# Shaping a minibinder for deoxyuridine 5'-triphosphate nucleotidohydrolase

Our target is deoxyuridine 5'-triphosphate nucleotidohydrolase from Pseudomonadota.

Target sequence: MKLDLKILDARMRDYLPKYATTGSAGLDLRACLDAPVTLKPGDTALVPTGLAIHLADPGYAALILPRSGLGHKHGIVLGNLVGLIDSDYQGELMISTWNRGQTEFVLNPFERLAQLVIVPVVQATFNIVGDFAQSDRGAGGFGSTGRH

Starting minibinder: GVLALFLRMKRLAERGSPGDLEEALRVLDRVEQALRDQPQYRVLLQNIRQALEAAPDDPDARRRAERLIRTGFVLVAMQQGIPQAEAEAQADQ

Backbone model:
Amino acid sequence: MKLDLKILDARMRDYLPKYATTGSAGLDLRACLDAPVTLKPGDTALVPTGLAIHLADPGYAALILPRSGLGHKHGIVLGNLVGLIDSDYQGELMISTWNRGQTEFVLNPFERLAQLVIVPVVQATFNIVGDFAQSDRGAGGFGSTGRH
Amino acid sequence: GVLALFLRMKRLAERGSPGDLEEALRVLDRVEQALRDQPQYRVLLQNIRQALEAAPDDPDARRRAERLIRTGFVLVAMQQGIPQAEAEAQADQ
Repeated sequence: MKLDLKILDARMRDYLPKYATTGSAGLDLRACLDAPVTLKPGDTALVPTGLAIHLADPGYAALILPRSGLGHKHGIVLGNLVGLIDSDYQGELMISTWNRGQTEFVLNPFERLAQLVIVPVVQATFNIVGDFAQSDRGAGGFGSTGRH
Repeated sequence: GVLALFLRMKRLAERGSPGDLEEALRVLDRVEQALRDQPQYRVLLQNIRQALEAAPDDPDARRRAERLIRTGFVLVAMQQGIPQAEAEAQADQ
């Protein structure tokens, strides 16, 4: 799909998000910083990307997700766990960055920090019912079908 | 409160004289003090300071400062319960 991108910080022209391979699901998001930032254990910080997007089509949303290497090796994840970007959002993309690790982490300017994934979504309308049609699972969540 | 300090800082950066930018840095000191117990804003405020310090000699740094000050206003306003659209409208006055 074609995604509108607004460059809010001119320096980001050299660091535009791209897919690393033809099979990549996520676009790299980078920290738009003037100088290195140290995140102590437990810190949560809002990190600007210098970019904005506009999906416009309500059949899509964007997700901001951690990078697996940073999360697994360094404990760098997202303070809001997953950033959900609505189709009508046009503001700067901000990365809520959380150091859940035990050591401090230095975030350098324009370093890859998170990833952006575009997903199709469906808006629901409700059909209000008095009862559900019976299913094999029924109301037996949390393992009723998992005895096998 | 702190929202008024962000708006004052934004207006000073928009005017952009050397005296205005020095005053914007003094206003930022007050913002940092007001938000001292909310460390999630530390990186944003640091970037604002760096952009304001570079702004006298760099028009791109001045535009960065204005952008980041606006972002800070909106984020803090939303944390205080102001809906996003209203926060953005107030920031753009």

All structures and binding effects here are computed predictions, and none has been checked by experiment.

## Round 1: Arg64His

We begin in helix 4 of the binder with Arg64His, and predicted affinity decreases sharply. Arg64 forms a salt bridge with the target's Asp34 and rests against its Asp9 and Arg11, despite sharing Arg11's positive charge. With histidine, the binder can no longer be placed reliably. A shorter, mostly neutral side chain probably cannot replace that salt bridge. The starting design remains our incumbent, the best so far.

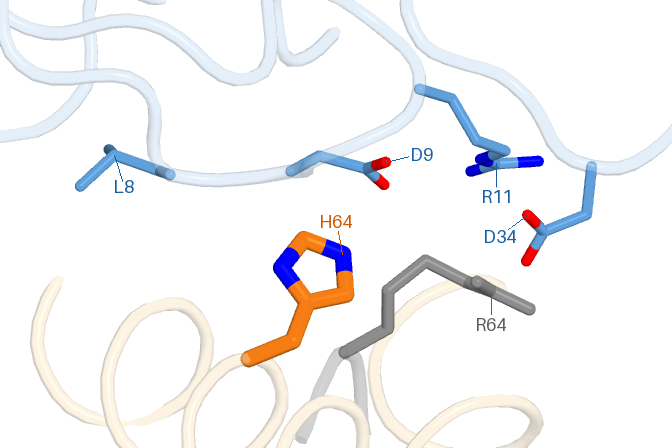
Arg64His, with the old side chain in gray, the new one in orange, and target residues Leu8, Asp9, Arg11 and Asp34 in blue. Only one of the repeated predictions is pictured each time, with dashes for its possible hydrogen bonds; some don't hold up in repeat predictions, and the text doesn't count them.

## Round 2: Gln40Tyr

Moving to helix 3, Gln40Tyr leaves predicted affinity about the same. The binder keeps its backbone hydrogen bond to target Leu46, gains another to target Thr44, and packs the tyrosine against both residues. Elsewhere, binder Val43 picks up target Val47, while binder Arg64 loses its packing against target Asp9. So added contacts need not mean a better design, and we keep the incumbent.

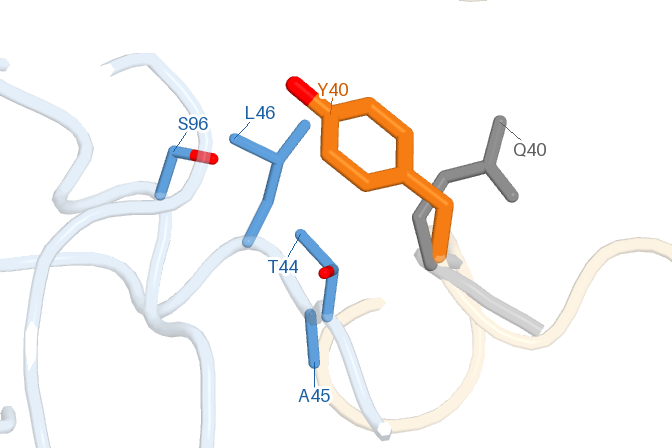
Gln40Tyr beside target residues Thr44, Ala45, Leu46 and Ser96.

## Round 3: Val43His

A turn further along helix 3, Val43His underperforms in silico by a wide margin. Valine nestles against the target's Val37 and Ala45, both small and nonpolar, whereas the histidine variant has no convincing bound arrangement. The likely difficulty is fitting a larger, polar ring into a snug hydrophobic site. Valine stays.

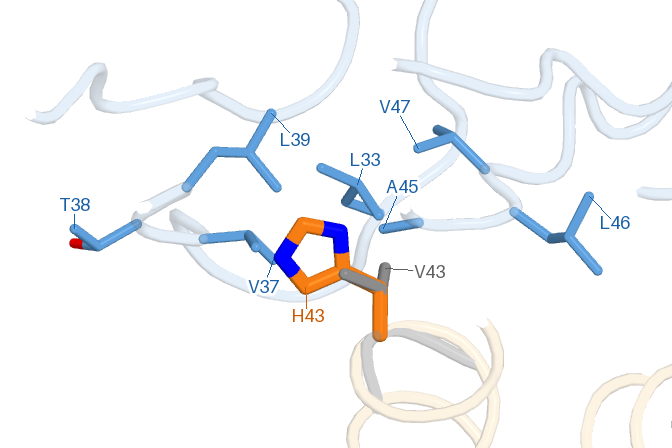
Val43His, laid onto the earlier design's pose, among target residues including Val37, Leu39, Ala45 and Val47.

## Round 4: Arg42Phe

Next door, Arg42Phe performs on a par with the incumbent in silico. Arginine makes a hydrogen bond to the backbone of target Thr38 and a salt bridge with target Asp43. Phenylalanine trades these for nonpolar contact with the target's Val37, Leu39 and Ala45, and binder Arg67 gains packing against target Asp9. This patch seems to accept either kind of chemistry, and with nothing gained overall, we retain arginine.

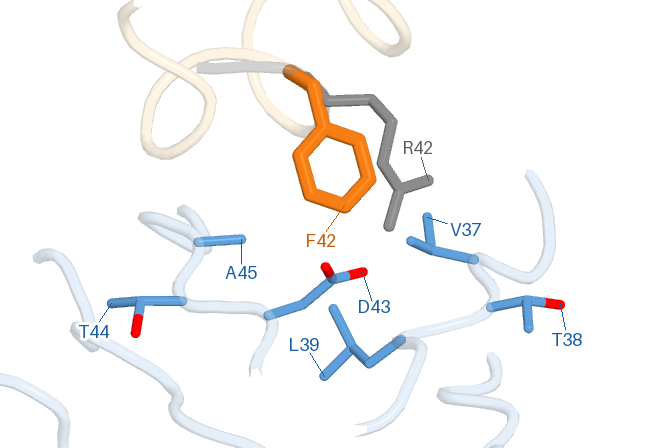
Arg42Phe with target residues including Val37, Thr38, Leu39, Asp43 and Ala45.

## Round 5: Val43Leu

With Val43Leu, again in helix 3, the modelled interface deteriorates. Where valine sits against target Val37 and Ala45, leucine leaves the binder's position uncertain. Leucine is nonpolar too, so hydrophobicity alone is apparently not enough. Taken with the histidine result, this suggests a site that selects for valine's compact, branched shape, and we leave it in place.

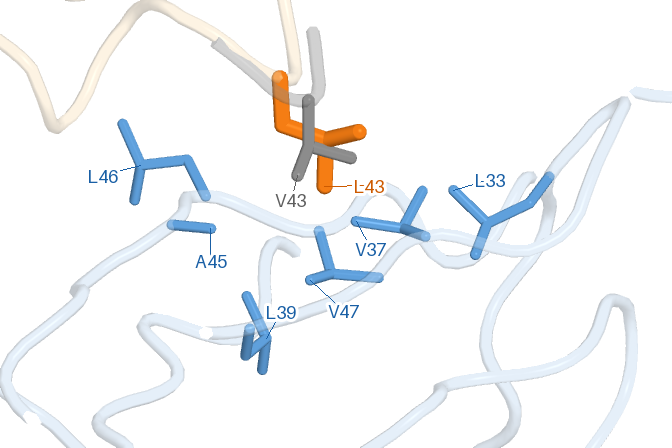
Val43Leu among target residues including Leu33, Val37, Ala45 and Val47.

## Round 6: Pro39Tyr

Pro39Tyr, earlier in the same helix, underperforms in silico. Proline only grazes target Thr44, and the tyrosine variant yields no dependable placement, so direct contacts explain little. Perhaps proline's rigid ring helps set up the neighbouring backbone, where binder residue 40 meets target Leu46. The incumbent stands.

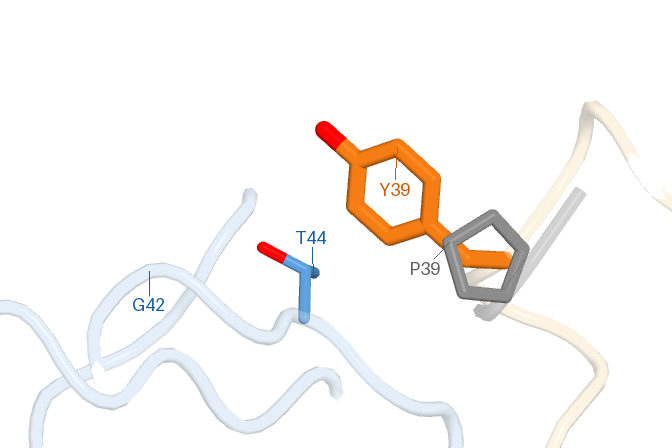
Pro39Tyr near target residues Gly42 and Thr44.

## Round 7: Asn47Arg

Now take Asn47Arg in helix 3: the modelled interface deteriorates severely. Asparagine donates a hydrogen bond to the backbone of target Cys32 and lies against target Leu33. With arginine, there is no trustworthy complex to inspect. One plausible reading is that a positive charge is poorly accommodated against this stretch of backbone and nonpolar side chain. We discard the mutation.

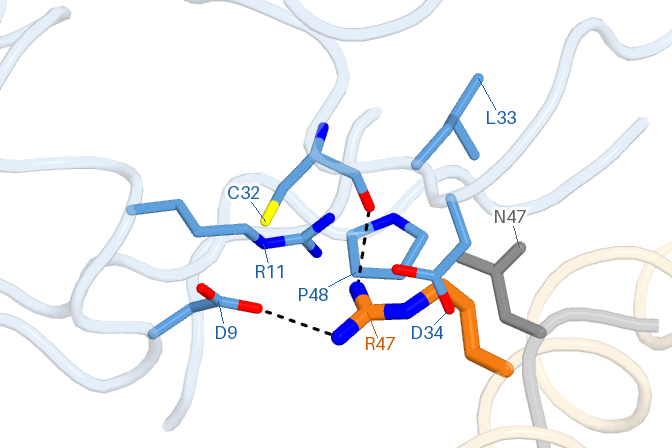
Asn47Arg with target residues including Arg11, Cys32, Leu33 and Asp34.

## Round 8: Gln40Val

Back at position 40 of helix 3, Gln40Val increases predicted affinity. The backbone hydrogen bond to target Leu46 survives, and valine adds packing against target Thr44. Recall that tyrosine also reaches Thr44 without any net benefit, so touching that residue cannot be the whole explanation. A compact side chain with few conformations may simply fit here at lower cost. Val40 becomes part of the incumbent.

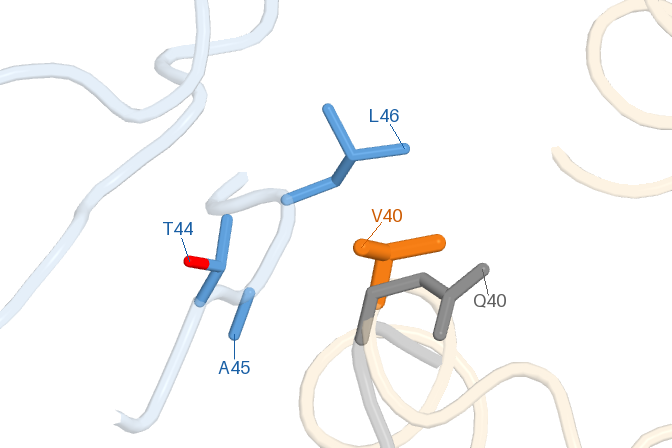
Gln40Val alongside target residues Thr44, Ala45 and Leu46.

## Round 9: Gln50Leu

Further along helix 3, Gln50Leu outperforms the new incumbent in silico. Both glutamine and leucine lean on target Asp34, so there is no new partner to account for the gain. Leucine may sit better against the nonpolar portion of that residue, or its preference for helices may steady the binder. We carry Leu50 forward with Val40.

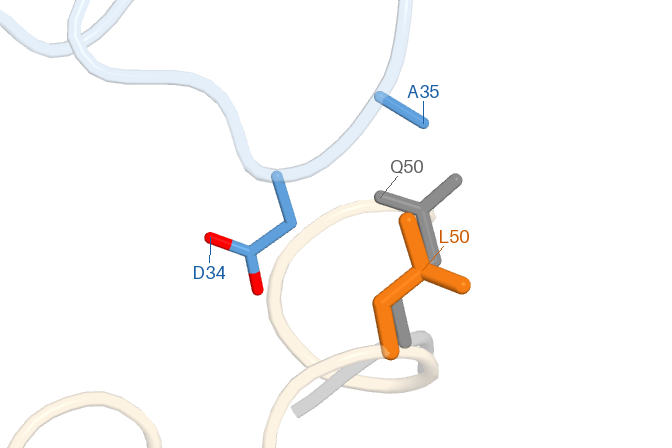
Gln50Leu beside target residues Asp34 and Ala35.

## Round 10: Leu50Phe

At the same position comes Leu50Phe, and predicted affinity decreases. Phenylalanine maintains contact with target Asp34 and extends to target Ala35, so the loss is not a matter of missing partners. The broad, rigid ring may match this surface less well than leucine does, and it is generally less favourable in a helix. Leucine holds its place.

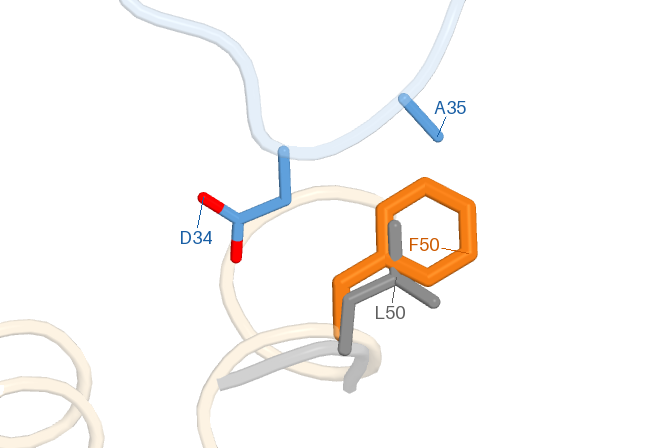
Leu50Phe with target residues Asp34 and Ala35.

## Round 11: Asn47Met

We return to position 47 of helix 3 with Asn47Met, and the modelled interface improves. Methionine gives up the hydrogen bond to target Cys32, keeps the packing against target Leu33 and adds target Asp34. Flexible nonpolar packing seems to be worth more here than the lost bond. Arginine is also long and flexible, which suggests that methionine's lack of charge matters. Met47 joins Val40 and Leu50 in the incumbent.

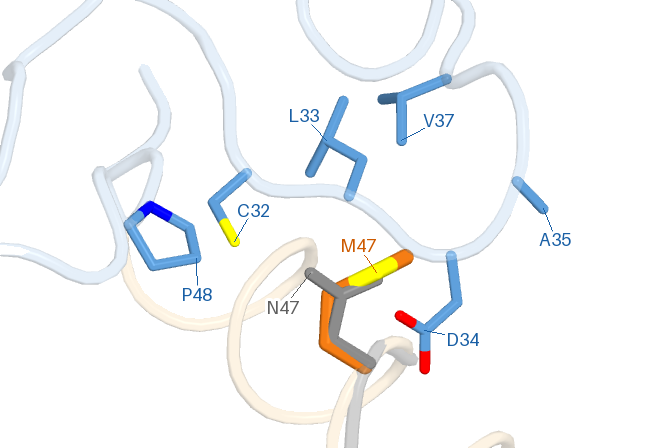
Asn47Met among target residues including Cys32, Leu33, Asp34 and Pro48.

## Round 12: Pro83Ser

Pro83Ser, in a binder loop, makes no appreciable difference to predicted affinity. Neither proline nor serine has any persistent contact with the target. Serine should allow the loop more freedom, but any such effect apparently matters little to the interface. The incumbent is unchanged.

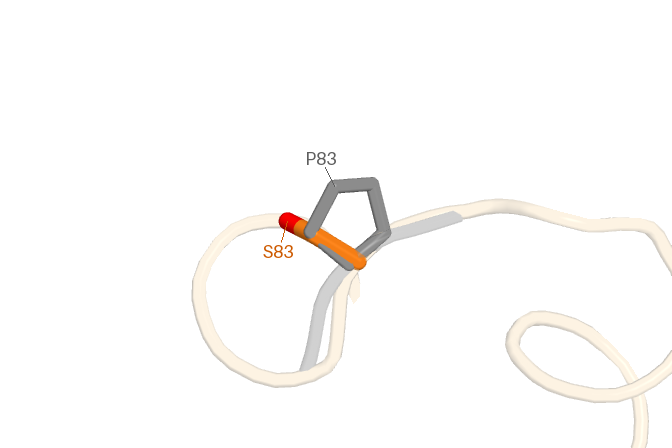
Pro83Ser, with no target residue close enough to be drawn.

## Round 13: Arg67Lys

In helix 4, the charge-preserving mutation Arg67Lys underperforms in silico. Arginine lies against target Leu8 and forms salt bridges with the target's Asp9 and Glu92. Lysine retains Leu8 and both packs and pairs with Glu92, but the bridge to Asp9 disappears. Arginine's broad guanidinium group can probably span these acids in a way that lysine's amino group cannot. We keep Arg67.

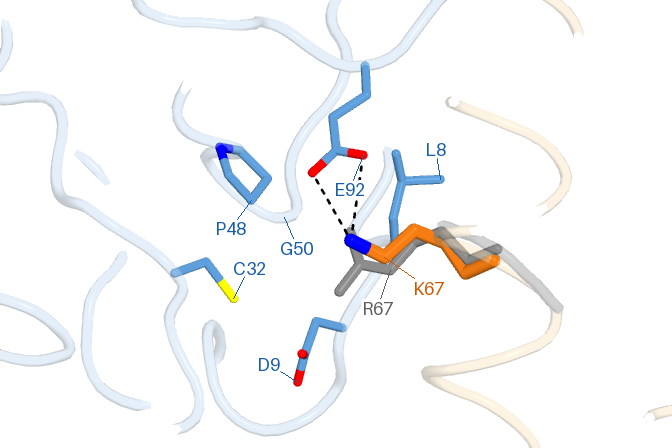
Arg67Lys with target residues including Leu8, Asp9 and Glu92.

## Round 14: Gln46Arg

After Gln46Arg in helix 3, the modelled interface is about as good as before. Glutamine merely brushes the target's Pro36 and Val37, and arginine is just as tentative against its Ala35 and Pro36. The added charge finds no partner, as we might expect at a peripheral position. Glutamine remains.

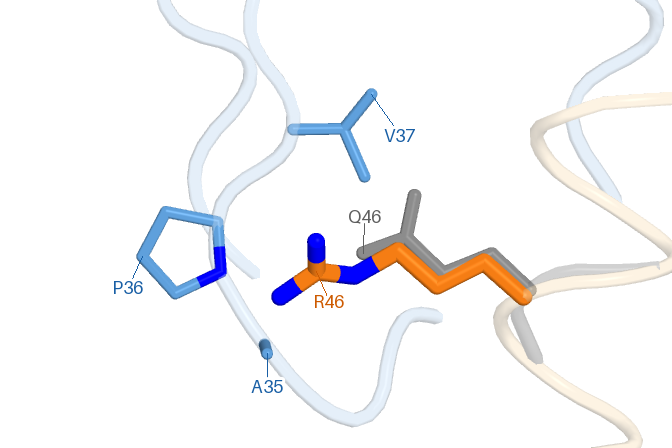
Gln46Arg near target residues Ala35, Pro36 and Val37.

## Round 15: Gln84Phe

Over in helix 5, Gln84Phe roughly ties with the incumbent in silico. Glutamine touches target Tyr89, while phenylalanine spreads across the target's Tyr89, Gln90 and Gly91. Binder Thr71 also gains packing against target Glu92, but binder Arg67 now sits near the like charge of target Arg11. That repulsion might offset the extra packing, although we cannot separate the effects. The mutation is not carried forward.

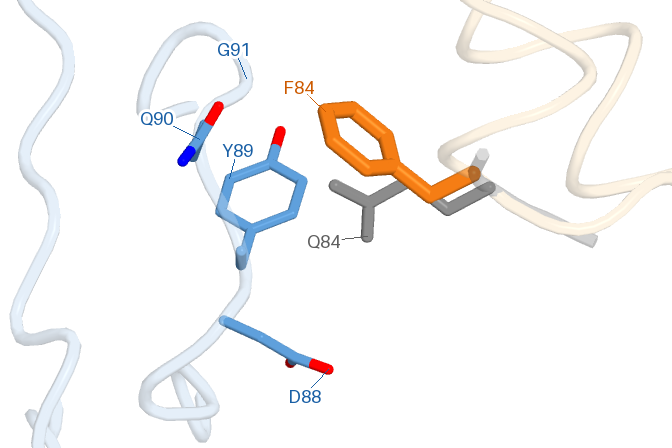
Gln84Phe beside target residues Asp88, Tyr89, Gln90 and Gly91.

## Round 16: Pro39Leu

With Pro39Leu in helix 3, predicted affinity decreases. Proline skims the target's Thr44 and Ala45, and leucine makes only glancing contact with Thr44, a difference too faint to explain much. Since both an aromatic and an aliphatic replacement fall short, proline's value plausibly lies in shaping the backbone. Pro39 stays.

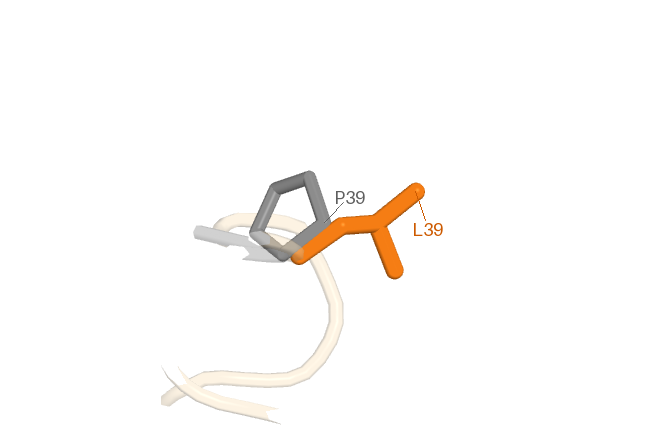
Pro39Leu, with no target residue near enough to appear.

## The resulting design

The best design overall carries Gln40Val/Asn47Met/Gln50Leu, all in helix 3. It outperforms the starting minibinder in silico by a large margin, and its interface is predicted with confidence.

Final sequence: GVLALFLRMKRLAERGSPGDLEEALRVLDRVEQALRDQPVYRVLLQMIRLALEAAPDDPDARRRAERLIRTGFVLVAMQQGIPQAEAEAQADQ

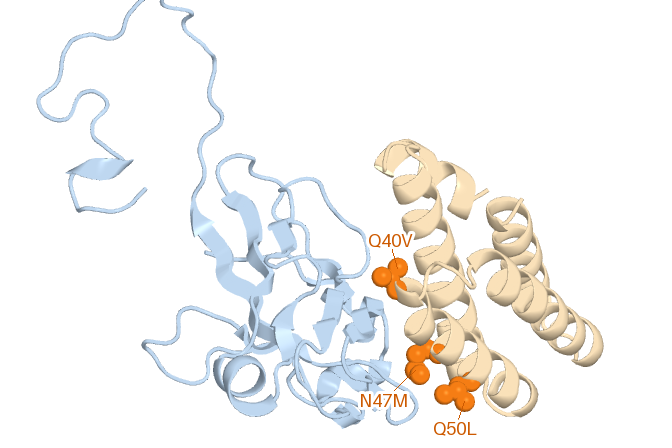
The whole final complex, with the target in pale blue, the binder in pale orange, and the side chains that differ from the start as orange spheres.

## What this target wants from a binder

So what do we take away? Along binder helix 3, the predictions favour nonpolar side chains of well-matched size. Position 40 does best with a compact valine against target Thr44, while its backbone bonds to target Leu46. Position 43 favours valine against the target's Val37 and Ala45. Position 47 suits a flexible, uncharged methionine over the target's Leu33 and Asp34, and position 50 a leucine against that same Asp34. Position 42 is more permissive, accepting arginine's polar bonds or phenylalanine's packing.

Along helix 4, the predictions favour arginines facing the target's acids: binder Arg64 with target Asp34, and binder Arg67 with target Asp9 and Glu92. The modelled interface also includes binder Tyr41 on target Leu46, binder Leu68 on target Pro48, and binder Thr71 and Leu75 on target Met94, with the threonine hydrogen bonding to target Glu92. No round varies those supporting residues, so their preferences remain open.

The predictions argue against enlarging binder Val43 to leucine or histidine, putting arginine at 47, swapping Leu50 for phenylalanine, shortening Arg64 or Arg67, and replacing Pro39. The mutations tried at binder positions 46, 83 and 84 change little. On this surface, predicted affinity appears to depend more on each side chain's shape and charge than on how much of the target it touches.